Side-chain replacements in a nanobody against a Fur family regulator

The target was a Fur family transcriptional regulator from Clostridium sardiniense, possibly one domain of it: MDIEKILKDKNMKITKARMKILMILINEKEGMTAEELFDICRDENININLSTVYRTLDSFCDNNIIDKYLLEDGVSSYKLHSESHKHLLECDICHKEVEMPCPIGQIEELIKRQTGFTLTEHNIEIKGICEACKKTSQK

The starting binder was a 115-residue nanobody: QVQLQESGGGLVQAGGSLRLSCAASGSSISLASVTWYRQAPGKQREWVATMRISGRIKYASSVEGRFTLSRDNAKNTVYLQMNSLKPEDTAVYYCNLWIGLKDYWGQGTQVTVSS

Predicted structure:
């Protein structure tokens, strides 16, 4: 993973804070809180205060580099944005589960081509019937 | 290229102990989130314990208090100390590294706990 390329592709200046925080985020699968990121930076003697961590995370969210989500205790967690994140499909009839890649990148391209809009947020819920159940219901 | 080798499995009587090792090459374990999973025959893979990159460790409730994760950065190895073993701990144990947005898996090591 080329961290400098990620920042350059988003036209962001390369700073110590941005490089370090992004490095940590690509190496943690389940996401990190701002406090966890701050503690890691402090333990490594990197002079970054907590307000800089929050500003960096906000900038990464604004540039679609990371996603923000709420933990059960109300604390925000941050995870690297991935177009390869997956959705779970469950058949309405037999309840079979199948993973699929998130289609949002293709949807964004279509919307931009047809309307000129750039999406800032999406929420996709997908329901359906699996191939086996579909064949059984067809006569 | 990142490679993982699990070792330390074997046959042990209930109440006994084993220490599993996960030796890494091609990357430093200090830069990775490390997870142990296990899979018993006919069952789905079960999460056992995770050492987050921050150093915080989380355990599944079924093993908390009995299993201990640790690492030795000089040997580039993660350890799972398993004490007070029970027959239900019988499984193939897998080490997983998450680094650079990729999962890396070892081949697994068999743990068998006899009553």
């Amino acid at each position: 993973m080329d961290i400098e390329k990620i920042l350059k592709d988003k036209n962001m200046k390369i700073t110590k804070a941005r490089m370090k925080i992004l490095m940590i985020l690509i190496n943690e699968k389940e996401g990190m809180t701002a406090e966890e990121l701050f503690d890691i930076c402090r333990d490594e003697n990197i002079n970054i205060n907590l307000s800089t961590v929050y500003r960096t995370l906000d900038s990464f969210c604004d540039n679609n580099i990371i996603d923000k989500y709420l933990l059960e205790d109300g604390v925000s967690s941050y995870k690297l944005h991935s177009e390869s994140h997956k959705h779970l499909l469950e058949c309405d009839i037999c309840h079979k589960e199948v993973e699929m890649p998130c289609p949002i990148g293709q949807i964004e391209e279509l919307i931009k081509r047809q309307t000129g809009f750039t999406l800032t947020e999406h929420n996709i819920e997908i329901k359906g019937i699996c191939e086996a159940c579909k064949k059984t219901s067809q006569k | 290229q990142v490679q993982l080798q699990e070792s330390g499995g074997g046959l042990v009587q209930a109440g006994g102990s084993l220490r599993l090792s996960c030796a890494a090459s091609g990357s430093s374990i200090s830069l990775a989130s490390v997870t142990w999973y296990r899979q018993a025959p006919g069952k789905q893979r079960e999460w056992v314990a995770t050492m987050r990159i921050s150093g915080r460790i989380k355990y599944a409730s079924s093993v908390e208090g009995r299993f201990t994760l640790s690492r030795d950065n000089a040997k580039n190895t993660v350890y799972l100390q398993m004490n007070s073993l029970k027959p239900e701990d019988t499984a193939v144990y897998y080490c997983n590294l998450w680094i650079g947005l990729k999962d890396y898996w070892g081949q697994g090591t068999q743990v068998t706990v006899s009553s």

The site centred on the target's Ile26 to Gly31, where a helix runs into a loop carrying the charged Glu28, Lys29 and Glu30. Glu36 and Ile40 lay on a nearby helix, while Met1 and Leu80 offered a hydrophobic patch. The starting design met this surface with all three of its binding loops, CDR1, CDR2 and CDR3. Residues are numbered sequentially along each chain, not by an antibody scheme. All structures and binding outcomes here were computed, not measured.

1. W98V+I99L was predicted to bind far worse than the starting design, and no reliable binding arrangement emerged. In CDR3, Trp98 had rested against the target's Asn27, Glu28 and Lys29 and hydrogen-bonded to the Ile26 backbone, while Ile99 only grazed the site. Valine probably could not cover the same surface, though the two replacements were not separated.

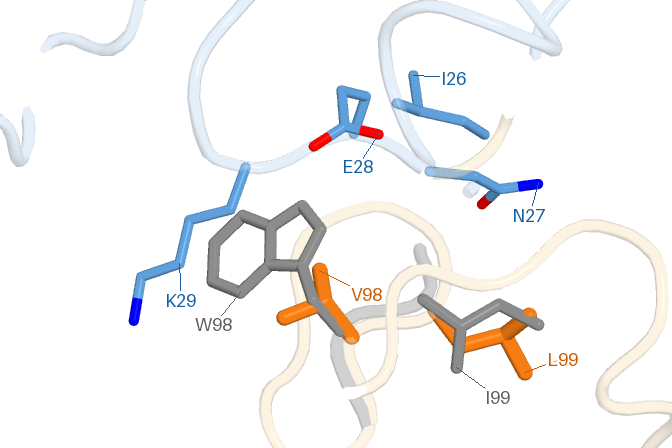
W98V+I99L laid onto the earlier pose by Ile26 to Lys29, with old side chains gray, new ones orange and target residues blue. Throughout, dashed lines are the polar contacts of just the one model drawn; a bond that most other predictions lack is treated as absent in the text.

2. A32H+I99K came out ahead in the prediction and became the running best. In CDR1, His32 settled against the target's Asn27, which alanine had hardly reached, while Lys99 stayed marginal. The binder's Ser33 gained a backbone hydrogen bond with Asn27, and its Ile53 reached Ile40. The contacts suggested a snugger fit around Asn27.

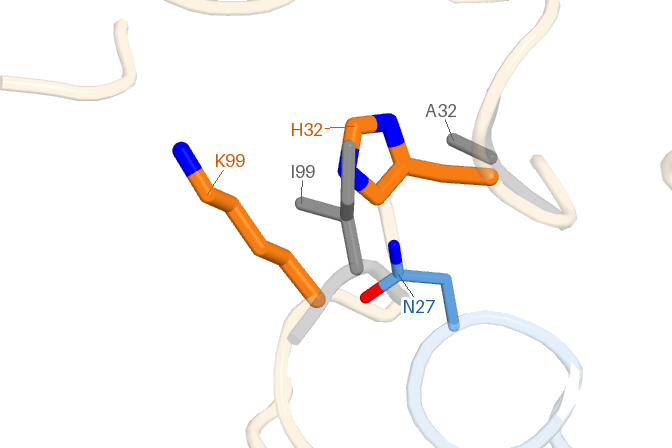
A32H+I99K near target Asn27, with the old binder laid onto the new pose.

3. With R56Y+K58R+K99L, computed binding went down. CDR2 lost its salt bridges from Arg56 to the target's Glu36 and from Lys58 to Glu30. Tyr56 found no lasting partner, and Arg58 bonded to the Gly31 backbone instead. The binder shifted, bringing its Tyr37 and Leu99 onto the target but pulling His32 off Asn27. The lost charge pairing may have outweighed these gains.

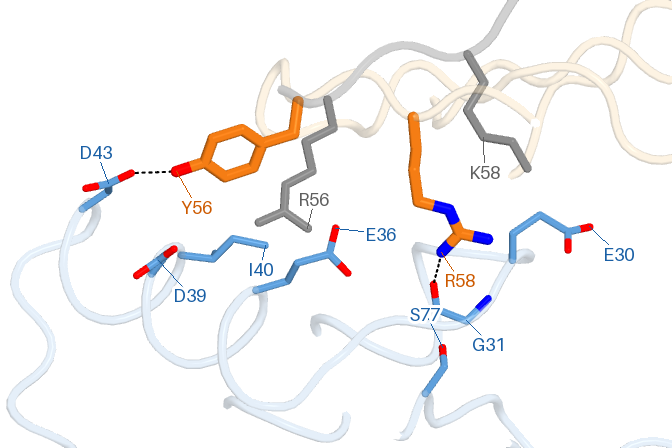
R56Y and K58R near target Glu30, Gly31 and Glu36.

4. H32V+W98V+K99L was expected to hurt badly, leaving the binder without a dependable placement. It removed both rings that lay against the target's Asn27, those of His32 and Trp98. As in step 1, valine at 98 was a suspect, but it again had company.

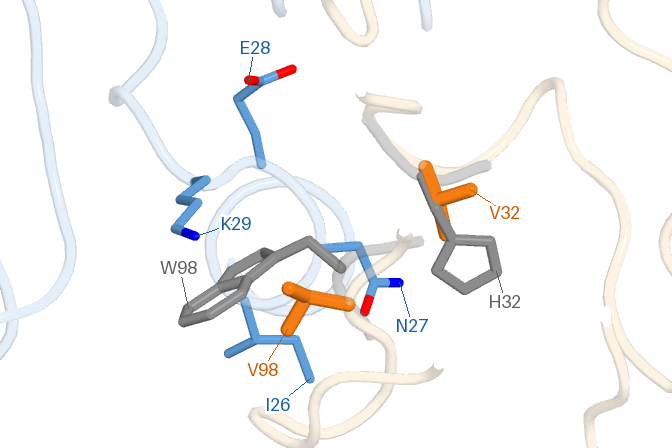
H32V and W98V laid onto the earlier pose by target Ile26 to Lys29.

5. S33D+R56P fell far behind in the prediction, and its position on the target was uncertain. The binder's Ser33 had sat against Glu28, bonding to the backbones of Asn27 and Lys29. Aspartate there would bring negative charge beside a glutamate, while proline at 56 would remove the Glu36 salt bridge and constrain CDR2. Either could have been responsible.

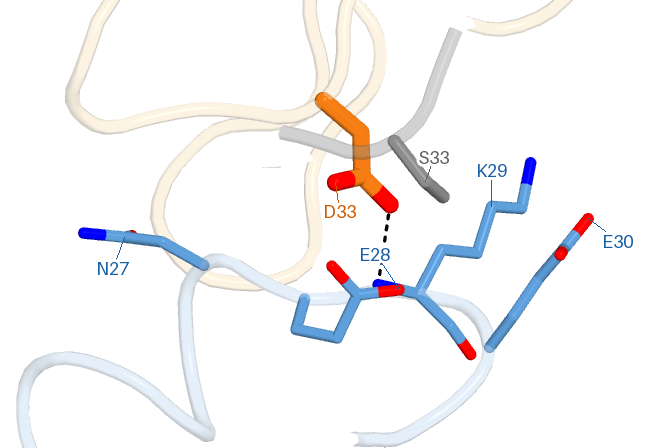
S33D beside target Asn27 to Glu30.

6. H32A+W98Y left computed binding about level, so the running best stayed. Tyr98 covered the target's Asn27, Glu28 and Lys29 as tryptophan had, without the hydrogen bond to Ile26. Ala32 made only glancing contact with Asn27, while the binder's Lys99 came to rest against it. The replacements could have been individually neutral or have cancelled out.

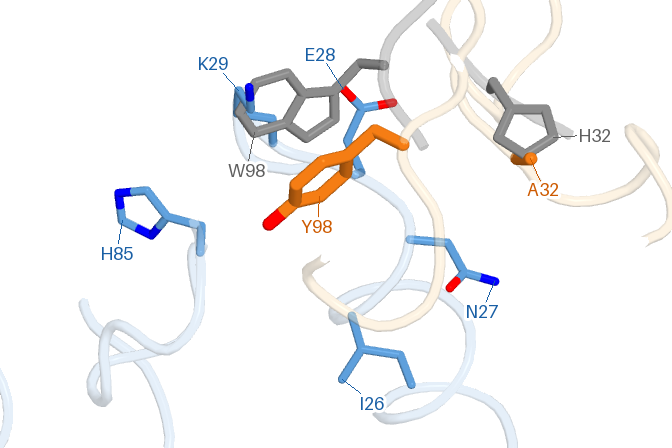
H32A+W98Y by target Ile26 to Lys29.

7. L101I was predicted to bind worse. In CDR3, Leu101 had nestled among the target's Met1, Ile26 and Leu80, with a backbone hydrogen bond to Ile26. Isoleucine kept only Met1 of these and lay along His85 to Leu88, with the binder's Lys102 also meeting Leu88. The new contacts apparently did not make up for leaving Ile26 and Leu80.

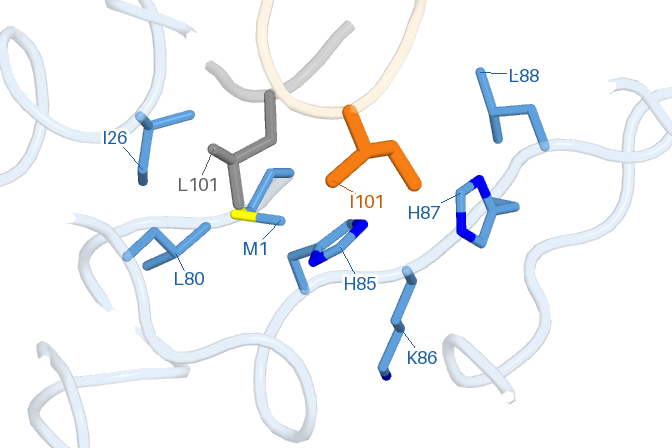
L101I with target Met1, Ile26, Leu80 and His85 to Leu88.

8. Computed binding dropped with R52S+I53P+S54N in CDR2. Ser52 hydrogen-bonded to the target's Glu28 but could not reproduce arginine's salt bridges to Glu28 and Glu36. Pro53, lacking a backbone NH, lost the hydrogen bond to Glu28, and Asn54 traded serine's bond with Glu36 for contact with Met32 and Ile40. Thinning this polar network probably cost more than new contacts elsewhere returned.

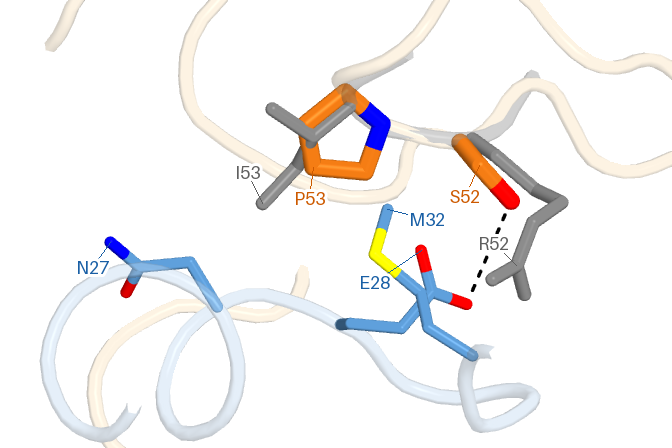
R52S and I53P near target Asn27, Glu28 and Met32, with the old binder laid onto the new pose.

9. L31Y+R56F+K99L came out behind in the prediction. The binder's Tyr31 kept the backbone hydrogen bond to Asn27, and Leu99 remained peripheral. The clear change was at 56, where phenylalanine gave up the salt bridge to the target's Glu36 and gained nothing. This echoed step 3, although both steps also carried K99L.

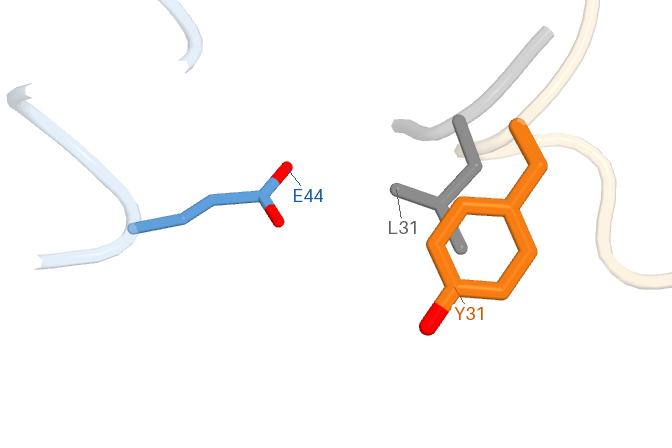
L31Y with target Glu44.

10. W98Y alone was expected to help and became the running best. Tyrosine lay over the target's Asn27, Glu28 and Lys29 but lacked tryptophan's bond to Ile26, so the contacts did not explain the gain. This design differed from that of step 6 only in keeping His32, which suggested that the histidine contributed.

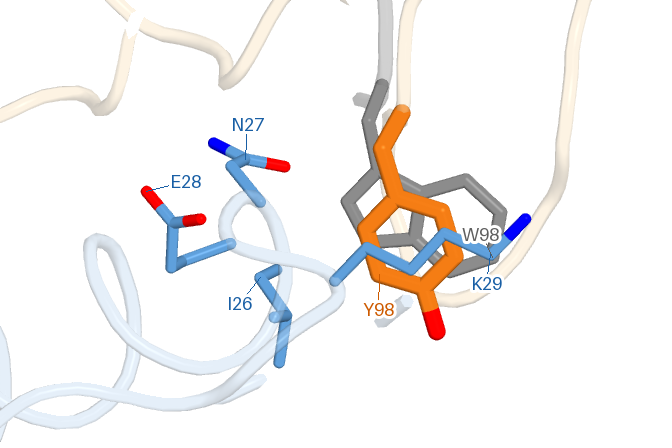
W98Y against target Ile26 to Lys29.

11. V34M+R52K+L101T was predicted to bind far better and took over as the running best. Lys52 kept the salt bridge to the target's Glu36 and the bond to the Gly31 backbone, while lying against Glu28 and Glu30 without arginine's salt bridges to them. Thr101 let go of Leu80 but held Met1 and Ile26, backbone bond included. Met34 made no sustained target contact. Elsewhere, the binder's Tyr37 bonded to Lys29, Thr50 met Glu30, and Leu31 lost its bond to Asn27. The loops may have seated better overall, but no single replacement could be credited.

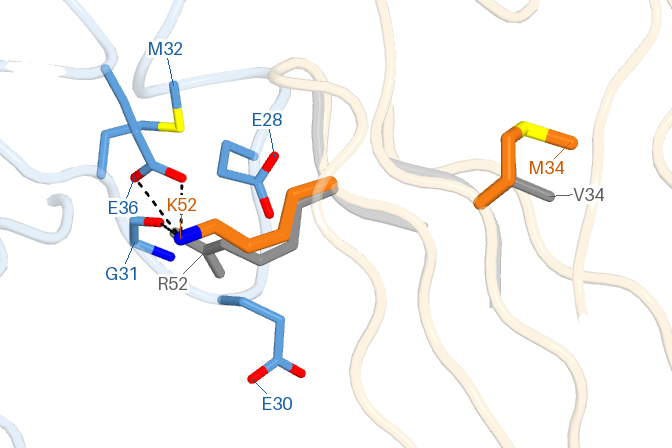
V34M and R52K near target Glu28, Glu30, Gly31 and Glu36, with the old binder laid onto the new pose.

12. Y98F+T101I+D103K sent computed binding sharply down, with no trustworthy pose. In CDR3, it removed the hydroxyl of Tyr98 and brought back the isoleucine of step 7. It also turned Asp103, the salt-bridge partner of the target's Lys29, into a like charge. Repulsion was a plausible cause, but all three could have contributed.

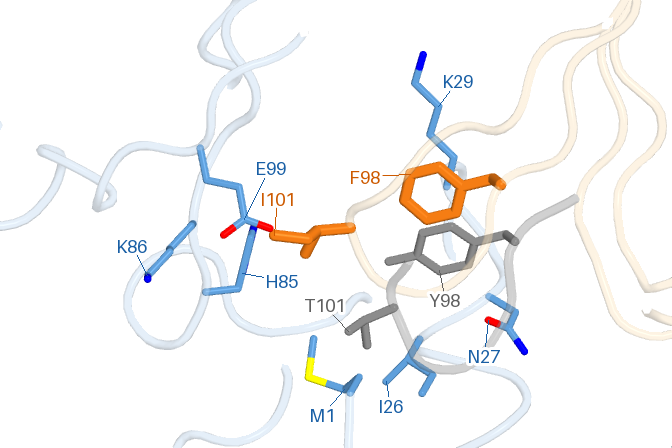
Y98F and T101I near target Met1, Ile26, Asn27 and Lys29.

13. Y98E was expected to hurt severely, and the model could not place the binder with confidence. The tyrosine ring had spanned the target's Asn27 to Lys29. Glutamate offered no broad face and put negative charge near Glu28, which probably outweighed any attraction to Lys29.

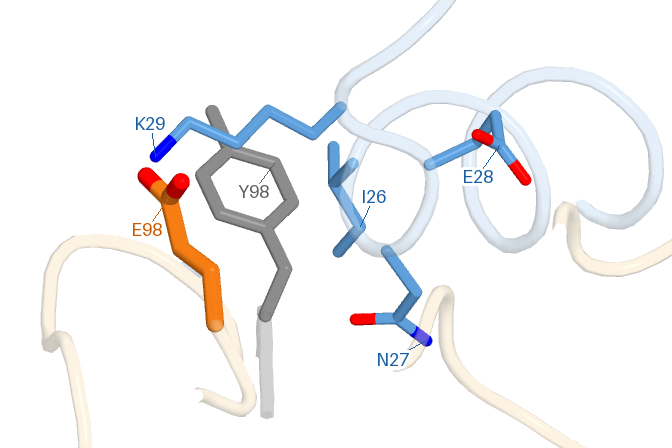
Y98E laid onto the earlier pose by target Ile26 to Lys29.

14. T101F finished behind in the prediction. Phenylalanine touched the target's Met1 and Ile26 and reached Leu80 and Ser82, but the backbone hydrogen bond to Ile26 disappeared. Together with step 7, this suggested that keeping that bond mattered more than adding hydrophobic contact.

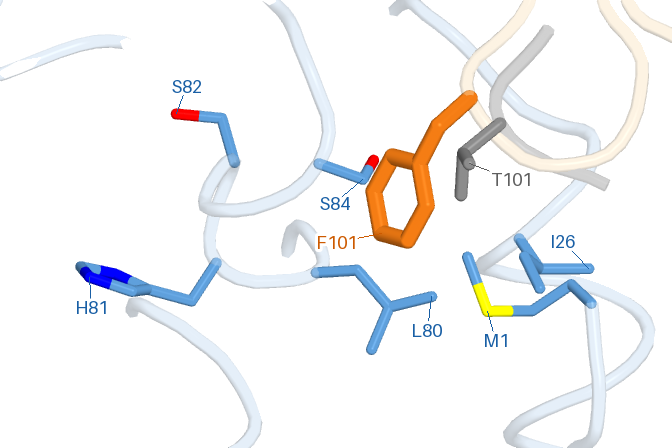
T101F among target Met1, Ile26, Leu80 and Ser82.

15. L31I+K52I+I53L was predicted to bind much worse. Ile52 still lay against the target's Glu28 and Glu30, but without lysine's amino group it lost both Glu36 and the Gly31 backbone. Leu53 exchanged Asn27 for Met32, Ile31 remained marginal, and the binder's Ser33 lost its bond to Lys29. New contacts formed with the target's Glu109 and Lys112, but a hydrocarbon at 52 probably suited its acidic surroundings poorly.

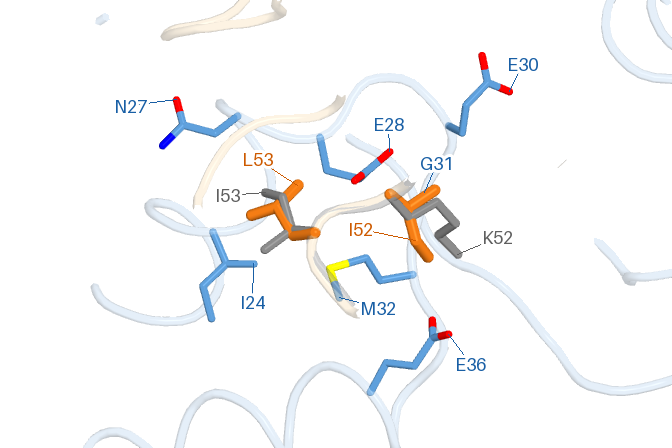
K52I and I53L near target Glu28, Glu30, Gly31 and Glu36, with the old binder laid onto the new pose.

16. S54K alone lowered computed binding steeply. The binder's Ser54 had sat against the target's Glu36 and hydrogen-bonded to it. Lysine might seem a natural partner for glutamate, but it lay against Ile40 instead. The position appeared to need a short hydrogen-bonding group more than a positive charge.

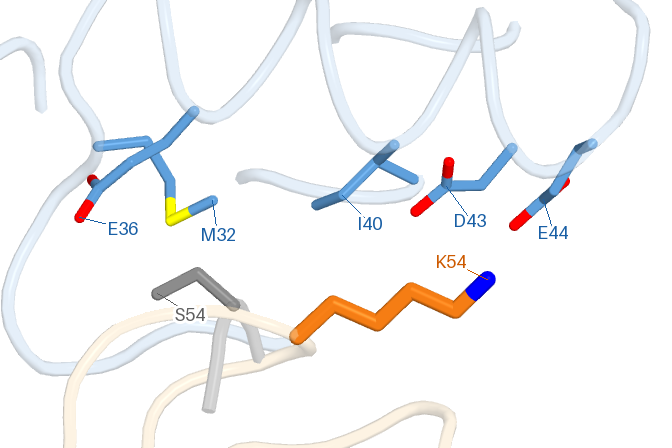
S54K near target Met32, Glu36 and Ile40.

17. S33V came out far behind in the prediction. Valine still touched the target's Glu28 but lost the hydrogen bonds to the Asn27 and Lys29 backbones. The binder shifted, parting its Tyr37 from Lys29, Thr50 from Glu30 and Lys52 from Glu28. The small, polar serine seemed to hold the neighbouring contacts in register.

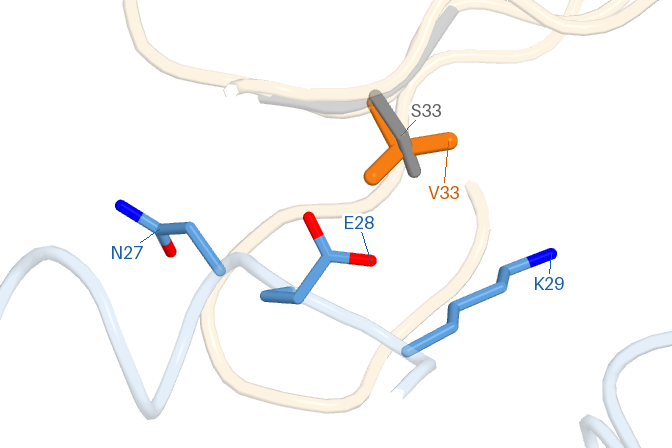
S33V by target Asn27 to Lys29, with the old binder laid onto the new pose.

The best design overall came from step 11 and carried A32H+V34M+R52K+W98Y+I99K+L101T. It was predicted to bind far better than the start, with a confidently modelled interface: QVQLQESGGGLVQAGGSLRLSCAASGSSISLHSMTWYRQAPGKQREWVATMKISGRIKYASSVEGRFTLSRDNAKNTVYLQMNSLKPEDTAVYYCNLYKGTKDYWGQGTQVTVSS

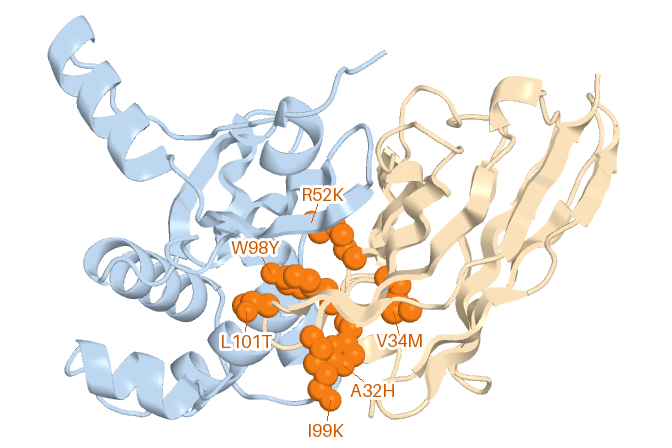
The whole final complex, with the target pale blue, the binder pale orange and side chains that differ from the start as orange spheres.

For this target, the predictions favored a close, largely polar grip on Ile26 to Gly31. In CDR1, that meant histidine at 32 against Asn27 and serine at 33 bonding to the target's backbone. In CDR2, it meant lysine at 52 and serine at 54 for Glu36, isoleucine at 53 against Asn27 and Glu28, and lysine at 58 for Glu30, with Arg56 retained. In CDR3, it meant an aromatic ring at 98, preferably tyrosine, backbone bonds from Gly100 and Thr101 to Ile26, and aspartate at 103 facing Lys29.

Single replacements argued against valine at 33, lysine at 54, glutamate at 98, and isoleucine or phenylalanine at 101. With less certainty, because the changes came in groups, the predictions also disfavored stripping positive charge from 52 or 56, shrinking 98 to valine, and reversing the charge at 103.